# A nanobody against the helices and strands of a MoaD/ThiS protein

A lone phenylalanine sits at the end of a helix in this site, with leucine and isoleucine side chains nearby and charged residues around the rim. It belongs to a MoaD/ThiS family protein from a Candidatus Bathyarchaeota archaeon, and the binder is a nanobody. All the structures and binding outcomes here are computed predictions, and none has been measured.

Target sequence: MVTVYVEFRGEAKRRLGIDKLTVELPENASFIELLEELERKFGWSFKDEFVDESTGSLNSKVVVLVNKTPLRRDFRLLKLKNGDTVVLFPHTVCGG

Starting nanobody: EVQLVESGGGLVQAGGSLRLSCVASGIGANLDVMAWYRQPPGNERDWVATIWIKGSNYADSVKGRFTVSRDNAKNTLYLQMNSLEPEDTATYYCWDGNHNIWGQGTLVTVSS

Predicted structure:
Amino acid sequence: MVTVYVEFRGEAKRRLGIDKLTVELPENASFIELLEELERKFGWSFKDEFVDESTGSLNSKVVVLVNKTPLRRDFRLLKLKNGDTVVLFPHTVCGG
Amino acid sequence: EVQLVESGGGLVQAGGSLRLSCVASGIGANLDVMAWYRQPPGNERDWVATIWIKGSNYADSVKGRFTVSRDNAKNTLYLQMNSLEPEDTATYYCWDGNHNIWGQGTLVTVSS
Repeated sequence: MVTVYVEFRGEAKRRLGIDKLTVELPENASFIELLEELERKFGWSFKDEFVDESTGSLNSKVVVLVNKTPLRRDFRLLKLKNGDTVVLFPHTVCGG
Repeated sequence: EVQLVESGGGLVQAGGSLRLSCVASGIGANLDVMAWYRQPPGNERDWVATIWIKGSNYADSVKGRFTVSRDNAKNTLYLQMNSLEPEDTATYYCWDGNHNIWGQGTLVTVSS
């Protein structure tokens, strides 16, 4: 198992009412698997928010930082490591 | 430092009920994001339920049978387990999501 530290910003923080969470994941977990775990825990459609369904790439209107580095569109090859920090900035359009 | 202590486990017949408790203590203790996990004998630790400020959610295998709740005045997290089945036999752990702190676990054994 690996431990990942998640920070919620914007709408995610507002909807959940929390700004931080520690998440346990299987070794070699992907960013998608992190989003699936968050959906399981909270019921909010994290994948729909962060992944462009038509391309399978990161939604162009969100920002994700992994260890302070922006996640690139080829995130499917990224494997999360123990101690990684992930900051989630969902789409910022008011009214939603 | 935050500490979690579970209690309420025991032996119960299939179809029965138990309520587990998890008392959080120490500097910084709160119940903002809490979860229950369980580890069946010889298996990996599995997620059971999460409770946070604005909601709760459950693993499919326990939906409708288990209810997570909390009493913030007592810093206590609860898991009400109804309609227990032998497959629910496990050591149940309380988890503080903000601090990544685990309790020591409480054993639940469900007999046929």

Numbering runs sequentially along each chain, without an antibody scheme. The phenylalanine is the target's Phe42. At the outset, the nanobody's CDR2 reaches from there to the target's Arg14, CDR1 rests against Ile18 and Leu21, and CDR3 pairs backbones with the strand at Thr22. Every swap is in the nanobody, and each variant is compared with its parent sequence, the best design up to that point.

## The Lys41 helix and the Thr22 strand

The first variant is Asn57Tyr + Gly97Asp + Asn98Phe, and by the model it is far less likely to bind. In the parent, Asn57 of CDR2 hydrogen-bonds to the target's Arg40 backbone, Gly97 makes the strand pairing, and Asn98 only grazes the surface. The variant has no reliable pose. Crowding by the rings or a poorly accommodated aspartate could be responsible.

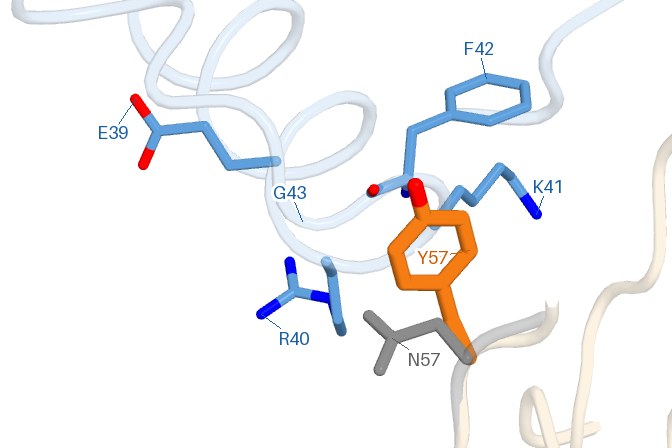
Asn57Tyr is overlaid on the parent's pose near target Arg40, Lys41 and Phe42, with the old side chain gray, the new one orange and the target's residues blue. Dashes in these pictures mark polar contacts in a single prediction; the description keeps to bonds found in a majority of the models.

With Thr50Val + Gly97Met, predicted affinity is higher. Thr50 of CDR2 only brushes the target's Lys41 and Phe42, whereas valine packs against both. Trading a hydroxyl for a methyl plausibly suits the ring and the greasy stem of the lysine. Met97 keeps the backbone bonds to the target's Thr22 and adds a side chain against Leu21. Neighbouring contacts shift too, with the nanobody's Trp52 now packing on Ile18. Both swaps are carried forward, and they share the credit.

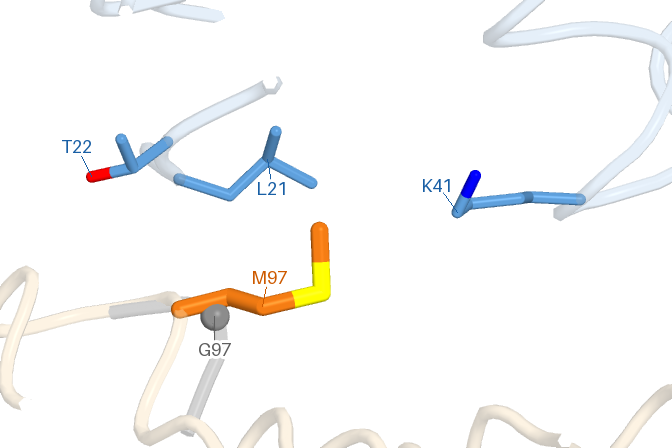
Gly97Met is shown with target Leu21, Thr22 and Lys41.

## The hydrophobic patch and its borders

For Val33Gly + Val50Thr + Asn100Pro, the predicted effect is strongly negative, and the model cannot place the nanobody with confidence. Val33 of CDR1 packs on the target's Ile18 and Phe42, so glycine removes hydrophobic cover just as position 50 turns polar again. Proline also lacks the amide with which Asn100, in CDR3, can hydrogen-bond to the target's Tyr5. Any of these losses may contribute.

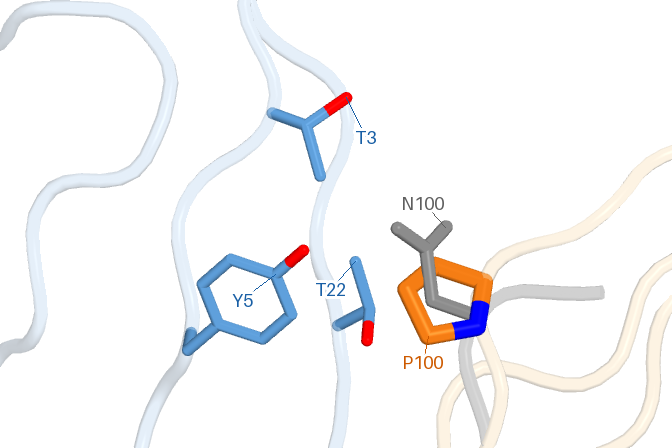
Asn100Pro is overlaid on the parent's pose beside target Thr3, Tyr5 and Thr22.

Val33Tyr + Trp52Phe + Asn100Trp gives much lower predicted affinity, again without a dependable pose. Trp52 of CDR2 hydrogen-bonds to the target's Leu16 backbone while packing on Ile18 and Phe42, and phenylalanine has no ring NH to donate. Tyr33 may also be too large for a patch it has to share with position 52, and Trp100 puts considerable bulk beside the strand.

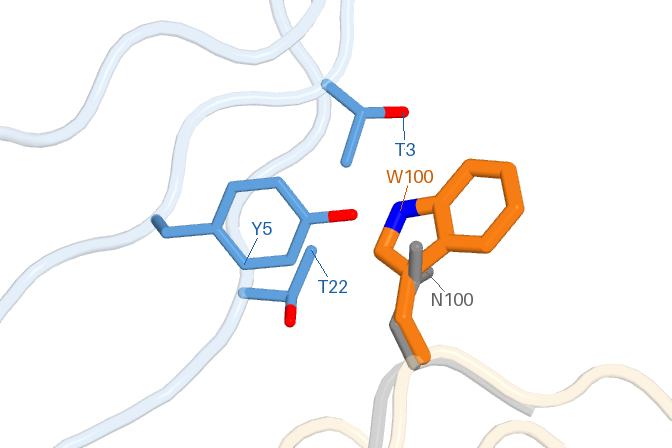
Asn100Trp is overlaid on the parent's pose near target Thr3, Tyr5 and Thr22.

The model rates Asn57Lys + Asn100Phe far less likely to bind. The parent's Asn57 bonds to the backbone of target Arg40 and Lys41, and lysine would bring a long, positive side chain up to these basic residues. Phe100 gives up the polar link to the target's Tyr5. No pose is convincing, so repulsion is only a guess.

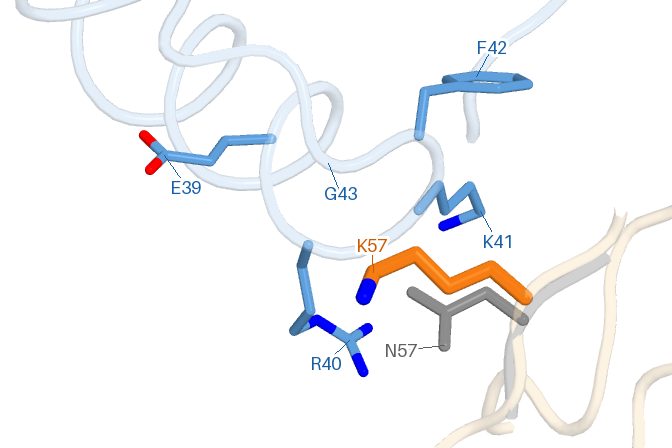
Asn57Lys is shown with target Arg40, Lys41 and Phe42.

## The charged rim

Asn57Ser + Trp95Asn + Asn98Arg has a positive predicted effect. The smaller Ser57 keeps a hydrogen bond to the target's Lys41 backbone, though not to Arg40. In CDR3, Asn98 only skims the target's Lys20 and Leu21, while Arg98 forms a salt bridge with Asp19. Trp95 had packed along the strand from Thr22 to Glu24, and Asn95 makes no lasting contact, so that large ring is evidently dispensable in this combination. The nanobody's Met97 also gains packing on Lys41. The salt bridge is an attractive explanation, though it is not isolated. All three swaps enter the parent sequence.

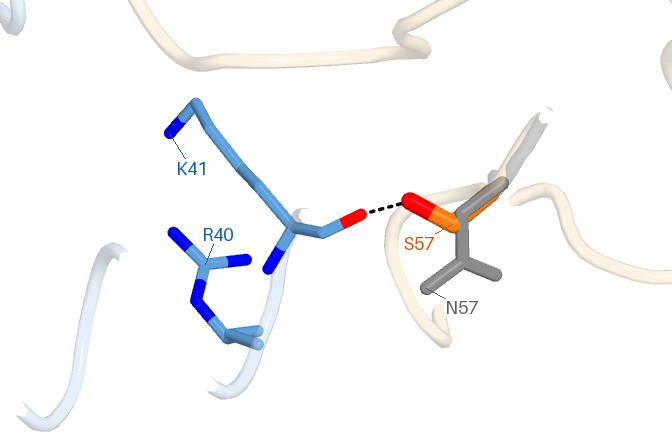
Asn57Ser is shown beside target Arg40 and Lys41.

Predicted affinity is far lower for Arg98Leu + Asn100Tyr. Leu98 lies against the target's Lys20 and cannot pair with Asp19. Where this parent's Asn100 simply rests on Thr22, tyrosine extends the packing and hydrogen-bonds to the target's Thr3 and Glu24. The richer contacts do not rescue the variant, perhaps because the lost charge pair matters more or the ring carries a cost of its own.

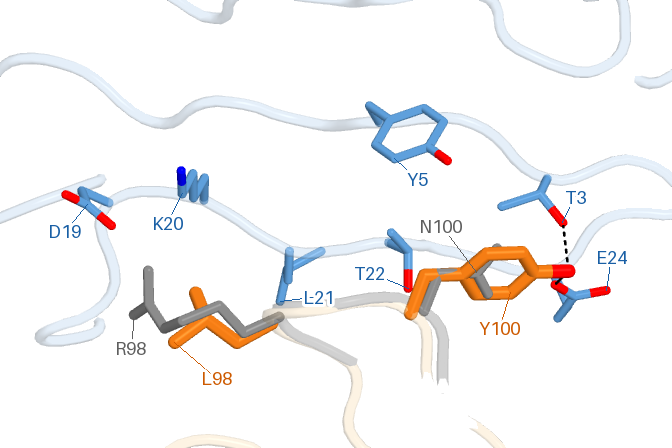
Arg98Leu + Asn100Tyr is shown with target Thr3, Asp19, Lys20, Thr22 and Glu24.

Lys54Leu + Asn100Ile is much less likely to bind, according to the model. Lys54 of CDR2 hydrogen-bonds to the backbone of target Arg14 and Arg15, at the end of a helix where exposed carbonyls can welcome an amino group. Leucine keeps only the packing on Leu16. Ile100 packs on the target's Tyr5 as well as Thr22, so the lost polar bonds are the more visible suspect.

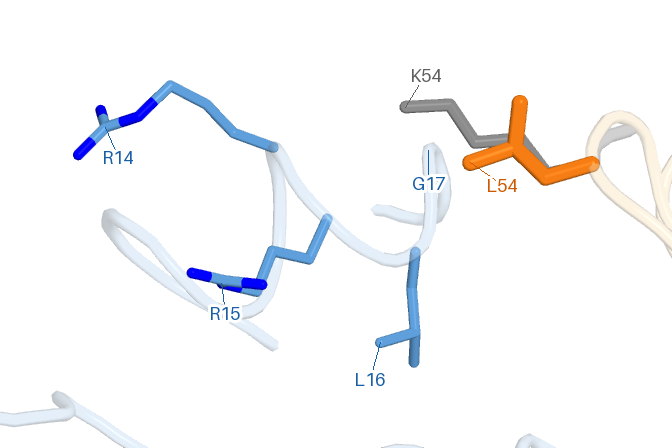
Lys54Leu is shown with target Arg14, Arg15, Leu16 and Gly17.

Val33Ile + Ser57Gly + Arg98Lys leaves predicted affinity about the same. Lys98 preserves the salt bridge to the target's Asp19, suggesting that either basic residue can serve. Ile33 holds Ile18 but loses valine's contacts with Leu21 and Phe42, and Gly57 gives up the bond to Lys41. These losses appear tolerable together, but the parent sequence is retained.

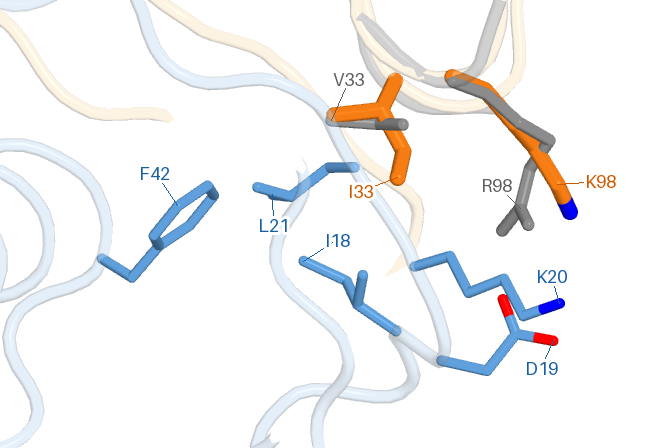
Val33Ile + Arg98Lys is shown with target Ile18, Asp19, Leu21 and Phe42.

The predicted effect of Ala59Tyr + Arg98Ser is sharply negative. Ala59 of CDR2 sits at the fringe, just touching the target's Arg40, and tyrosine finds no steady partner. Ser98 is short and uncharged, and the Asp19 bridge disappears. The nanobody's Tyr37 and Met97 also lose their packing on Glu24 and Lys41, respectively, so the disturbance seems to spread.

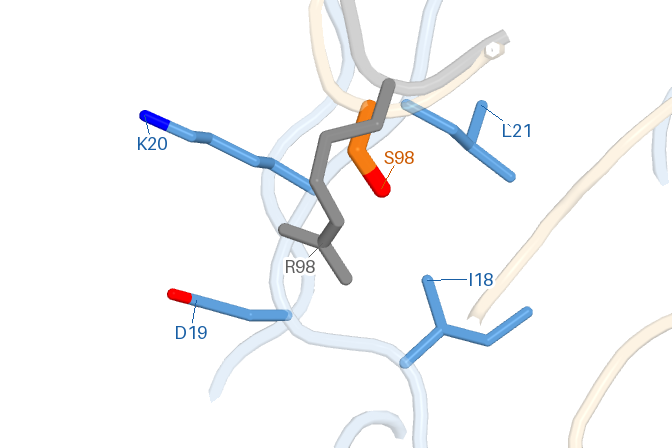
Arg98Ser is shown with target Ile18, Asp19, Lys20 and Leu21.

## The Leu16 helix and the far side of the strand

By the model, Lys54Asp + Asn100Gln is far less likely to bind, and its pose is unresolved. Aspartate cannot replace lysine as a donor to the target's Arg14 and Arg15 backbone. Those side chains are positive, but the carbonyls may be what position 54 actually faces. Gln100 is a modest lengthening beside the target's Thr22, with a share in the result that cannot be separated.

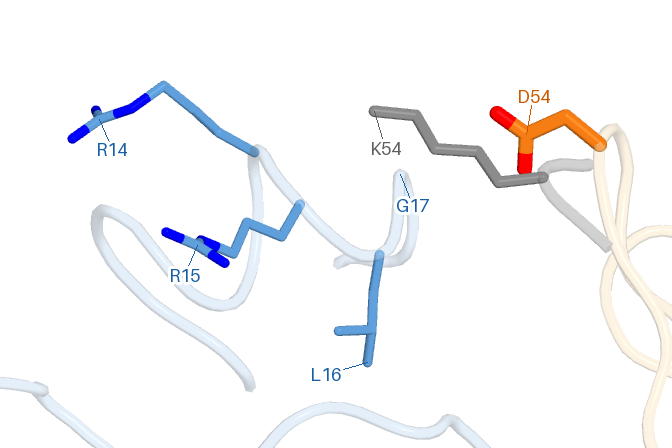
Lys54Asp is overlaid on the parent's pose near target Arg14, Arg15 and Leu16.

Val33Phe + Asp96Thr + Asn100Tyr lowers predicted affinity greatly, leaving no trustworthy pose. Val33 nestles against the target's Ile18, Leu21 and Phe42, where a ring may not fit, as with tyrosine earlier. Tyr100 again adds bulk by the strand. Asp96 has no steady target contact, though it could help shape CDR3.

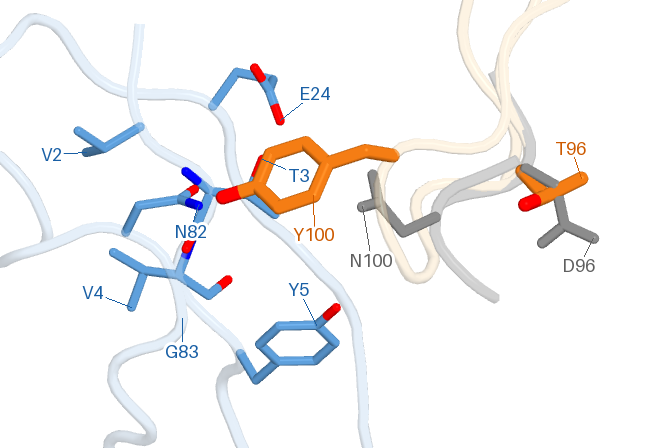
Asp96Thr + Asn100Tyr is overlaid on the parent's pose near target Thr3, Tyr5 and Glu24.

Trp52Phe + Ala59Leu + Met97Arg has a strongly negative predicted effect, and the model settles on no clear arrangement. Phe52 again removes the donor to the target's Leu16 backbone. Arg97 would put a positive charge where methionine packs on Leu21 and Lys41, probably a poor match for either. Leu59 enlarges a side chain that had little contact to begin with.

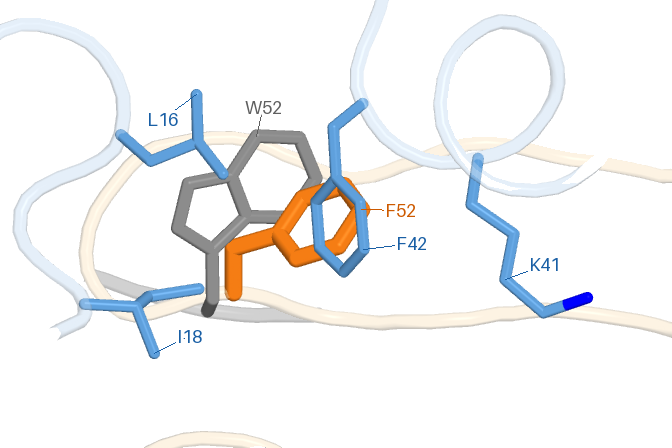
Trp52Phe is overlaid on the parent's pose among target Leu16, Ile18, Lys41 and Phe42.

For Trp52Tyr + Ala59Tyr + Asn100Thr, predicted affinity is much lower and the pose is uncertain. Tyrosine can donate a hydrogen bond, but from a different place than tryptophan, so it may be unable to reach the target's Leu16 while covering Ile18 and Phe42. The swaps facing the target's Arg40 and Thr22 could equally contribute.

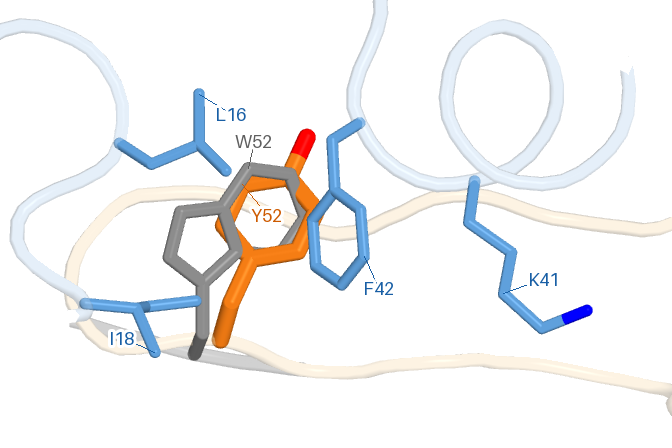
Trp52Tyr is overlaid on the parent's pose with target Leu16, Ile18, Lys41 and Phe42.

The model finds Ile53Met + Lys54Trp + Asn100Gln far less likely to bind and offers no secure pose. Ile53 of CDR2 rests on the target's Gly17, a contact that flexible methionine might hold less well. Trp54 substitutes a rigid ring for the amino group that reaches the Arg14 and Arg15 backbone. Gln100 is present again, so the blame cannot be assigned to CDR2 alone.

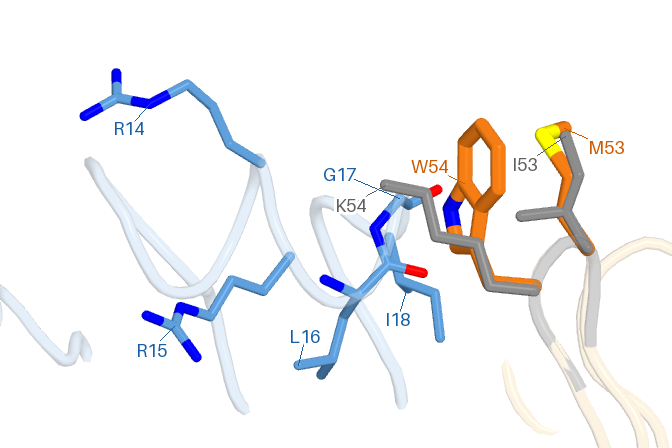
Ile53Met + Lys54Trp is overlaid on the parent's pose along target Arg14 to Ile18.

## Around Phe42 and Asp19

Val33Ile + Val50Ala + Ala59Pro gives lower predicted affinity. Ala50 loses valine's packing on the target's Lys41 and Phe42, and Ile33 keeps Ile18 and Leu21 but also leaves Phe42. Pro59, like alanine, only grazes Arg40. Since Ile33 was tolerated in another combination, the gap at position 50 is a reasonable suspect, although proline could alter the backbone.

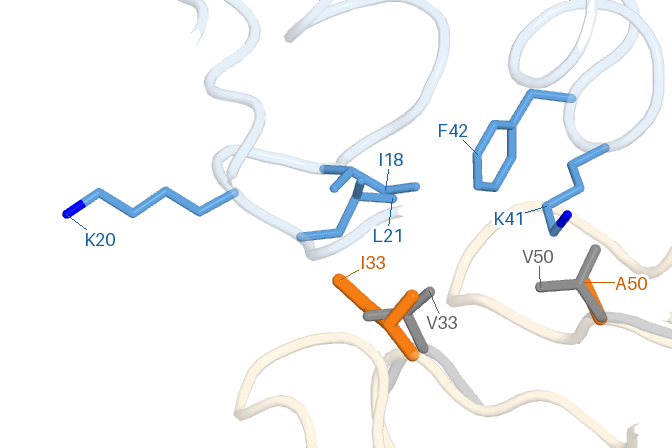
Val33Ile + Val50Ala is shown with target Ile18, Leu21, Lys41 and Phe42.

With Ala59Lys + Asp96Ser + Arg98Met, the predicted effect is large and negative. Neither Lys59 nor Ser96 engages the target consistently, and the nanobody's Ile53 comes away from Gly17. Met98 has length but no charge, and it lies against the target's Lys20 instead of bridging to Asp19. As with leucine, packing here seems a poor exchange for the ion pair.

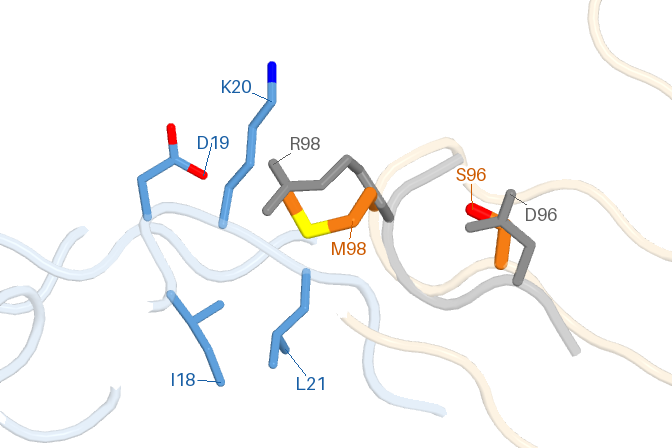
Asp96Ser + Arg98Met is shown with target Ile18, Asp19, Lys20 and Leu21.

Val50Ile + Arg98Ser is less likely to bind, by the model. Ile50 still packs on the target's Lys41 and Phe42, but the nanobody's Val33 loses touch with Phe42, possibly displaced by the extra carbon. Ser98 again forfeits the Asp19 bridge. The drop is smaller than when Ser98 came with Tyr59, so the accompanying swap matters too.

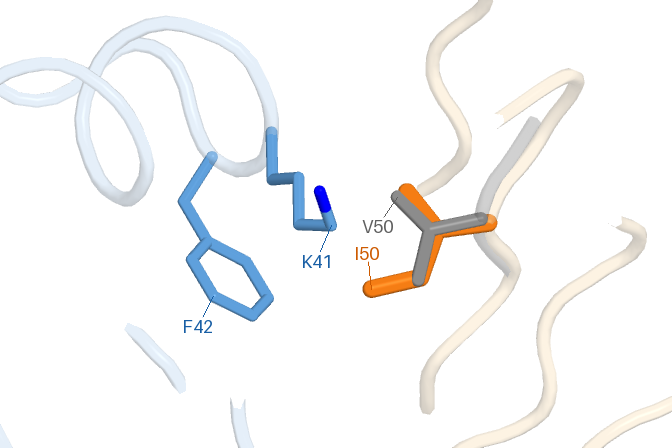
Val50Ile is shown against target Lys41 and Phe42.

Predicted affinity falls steeply with Lys54Gln + Met97Phe, and there is no well-defined pose. Glutamine can donate hydrogen bonds but lacks lysine's charge and reach toward the target's Arg14 and Arg15 backbone. Phenylalanine is hydrophobic, yet it may be too rigid to fit between Leu21 and Lys41 while the backbone stays paired with Thr22.

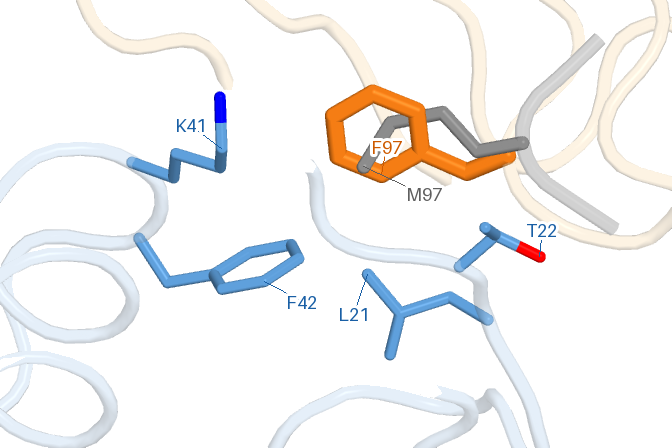
Met97Phe is shown with target Leu21, Thr22, Lys41 and Phe42.

## The whole interface

The best design carries Thr50Val + Asn57Ser + Trp95Asn + Gly97Met + Asn98Arg. Its predicted affinity is far higher than the starting nanobody's, although confidence in the modelled interface is only moderate.

Final nanobody: EVQLVESGGGLVQAGGSLRLSCVASGIGANLDVMAWYRQPPGNERDWVAVIWIKGSSYADSVKGRFTVSRDNAKNTLYLQMNSLEPEDTATYYCNDMRHNIWGQGTLVTVSS

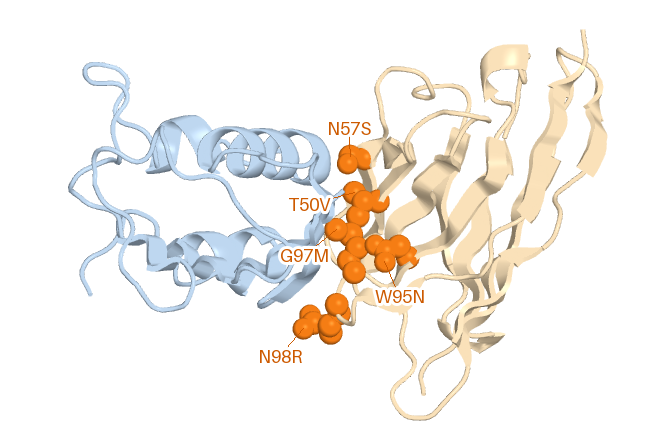
The final complex is shown with the target pale blue, the nanobody pale orange and the side chains that differ from the start as orange spheres.

Because the swaps always come in groups, the preferences at individual positions remain inferences. Over the target's Ile18, Leu21 and Phe42, the predictions favor closely fitted hydrophobic side chains: Val33, Val50, Trp52 and a flexible Met97. Trp52 also donates to the target's Leu16 backbone, while the backbone of position 97 pairs with Thr22. The nanobody's framework supports both flanks, with Trp47 on Arg40 and Lys41, and Tyr37 and Trp102 on Glu24.

At the rim, the predictions favor Lys54 toward the target's Arg14 and Arg15 backbone, a small residue at 57 beside Lys41, and arginine or lysine at 98 for Asp19. They argue against glycine or a ring at 33, a smaller ring at 52, a charge or a ring at 97, and giving up the positive charge at 54 or 98. Ala59 and Asn100 are best left alone on this evidence, since every variant that changes either has lower predicted affinity, even when the new side chain touches more of the target.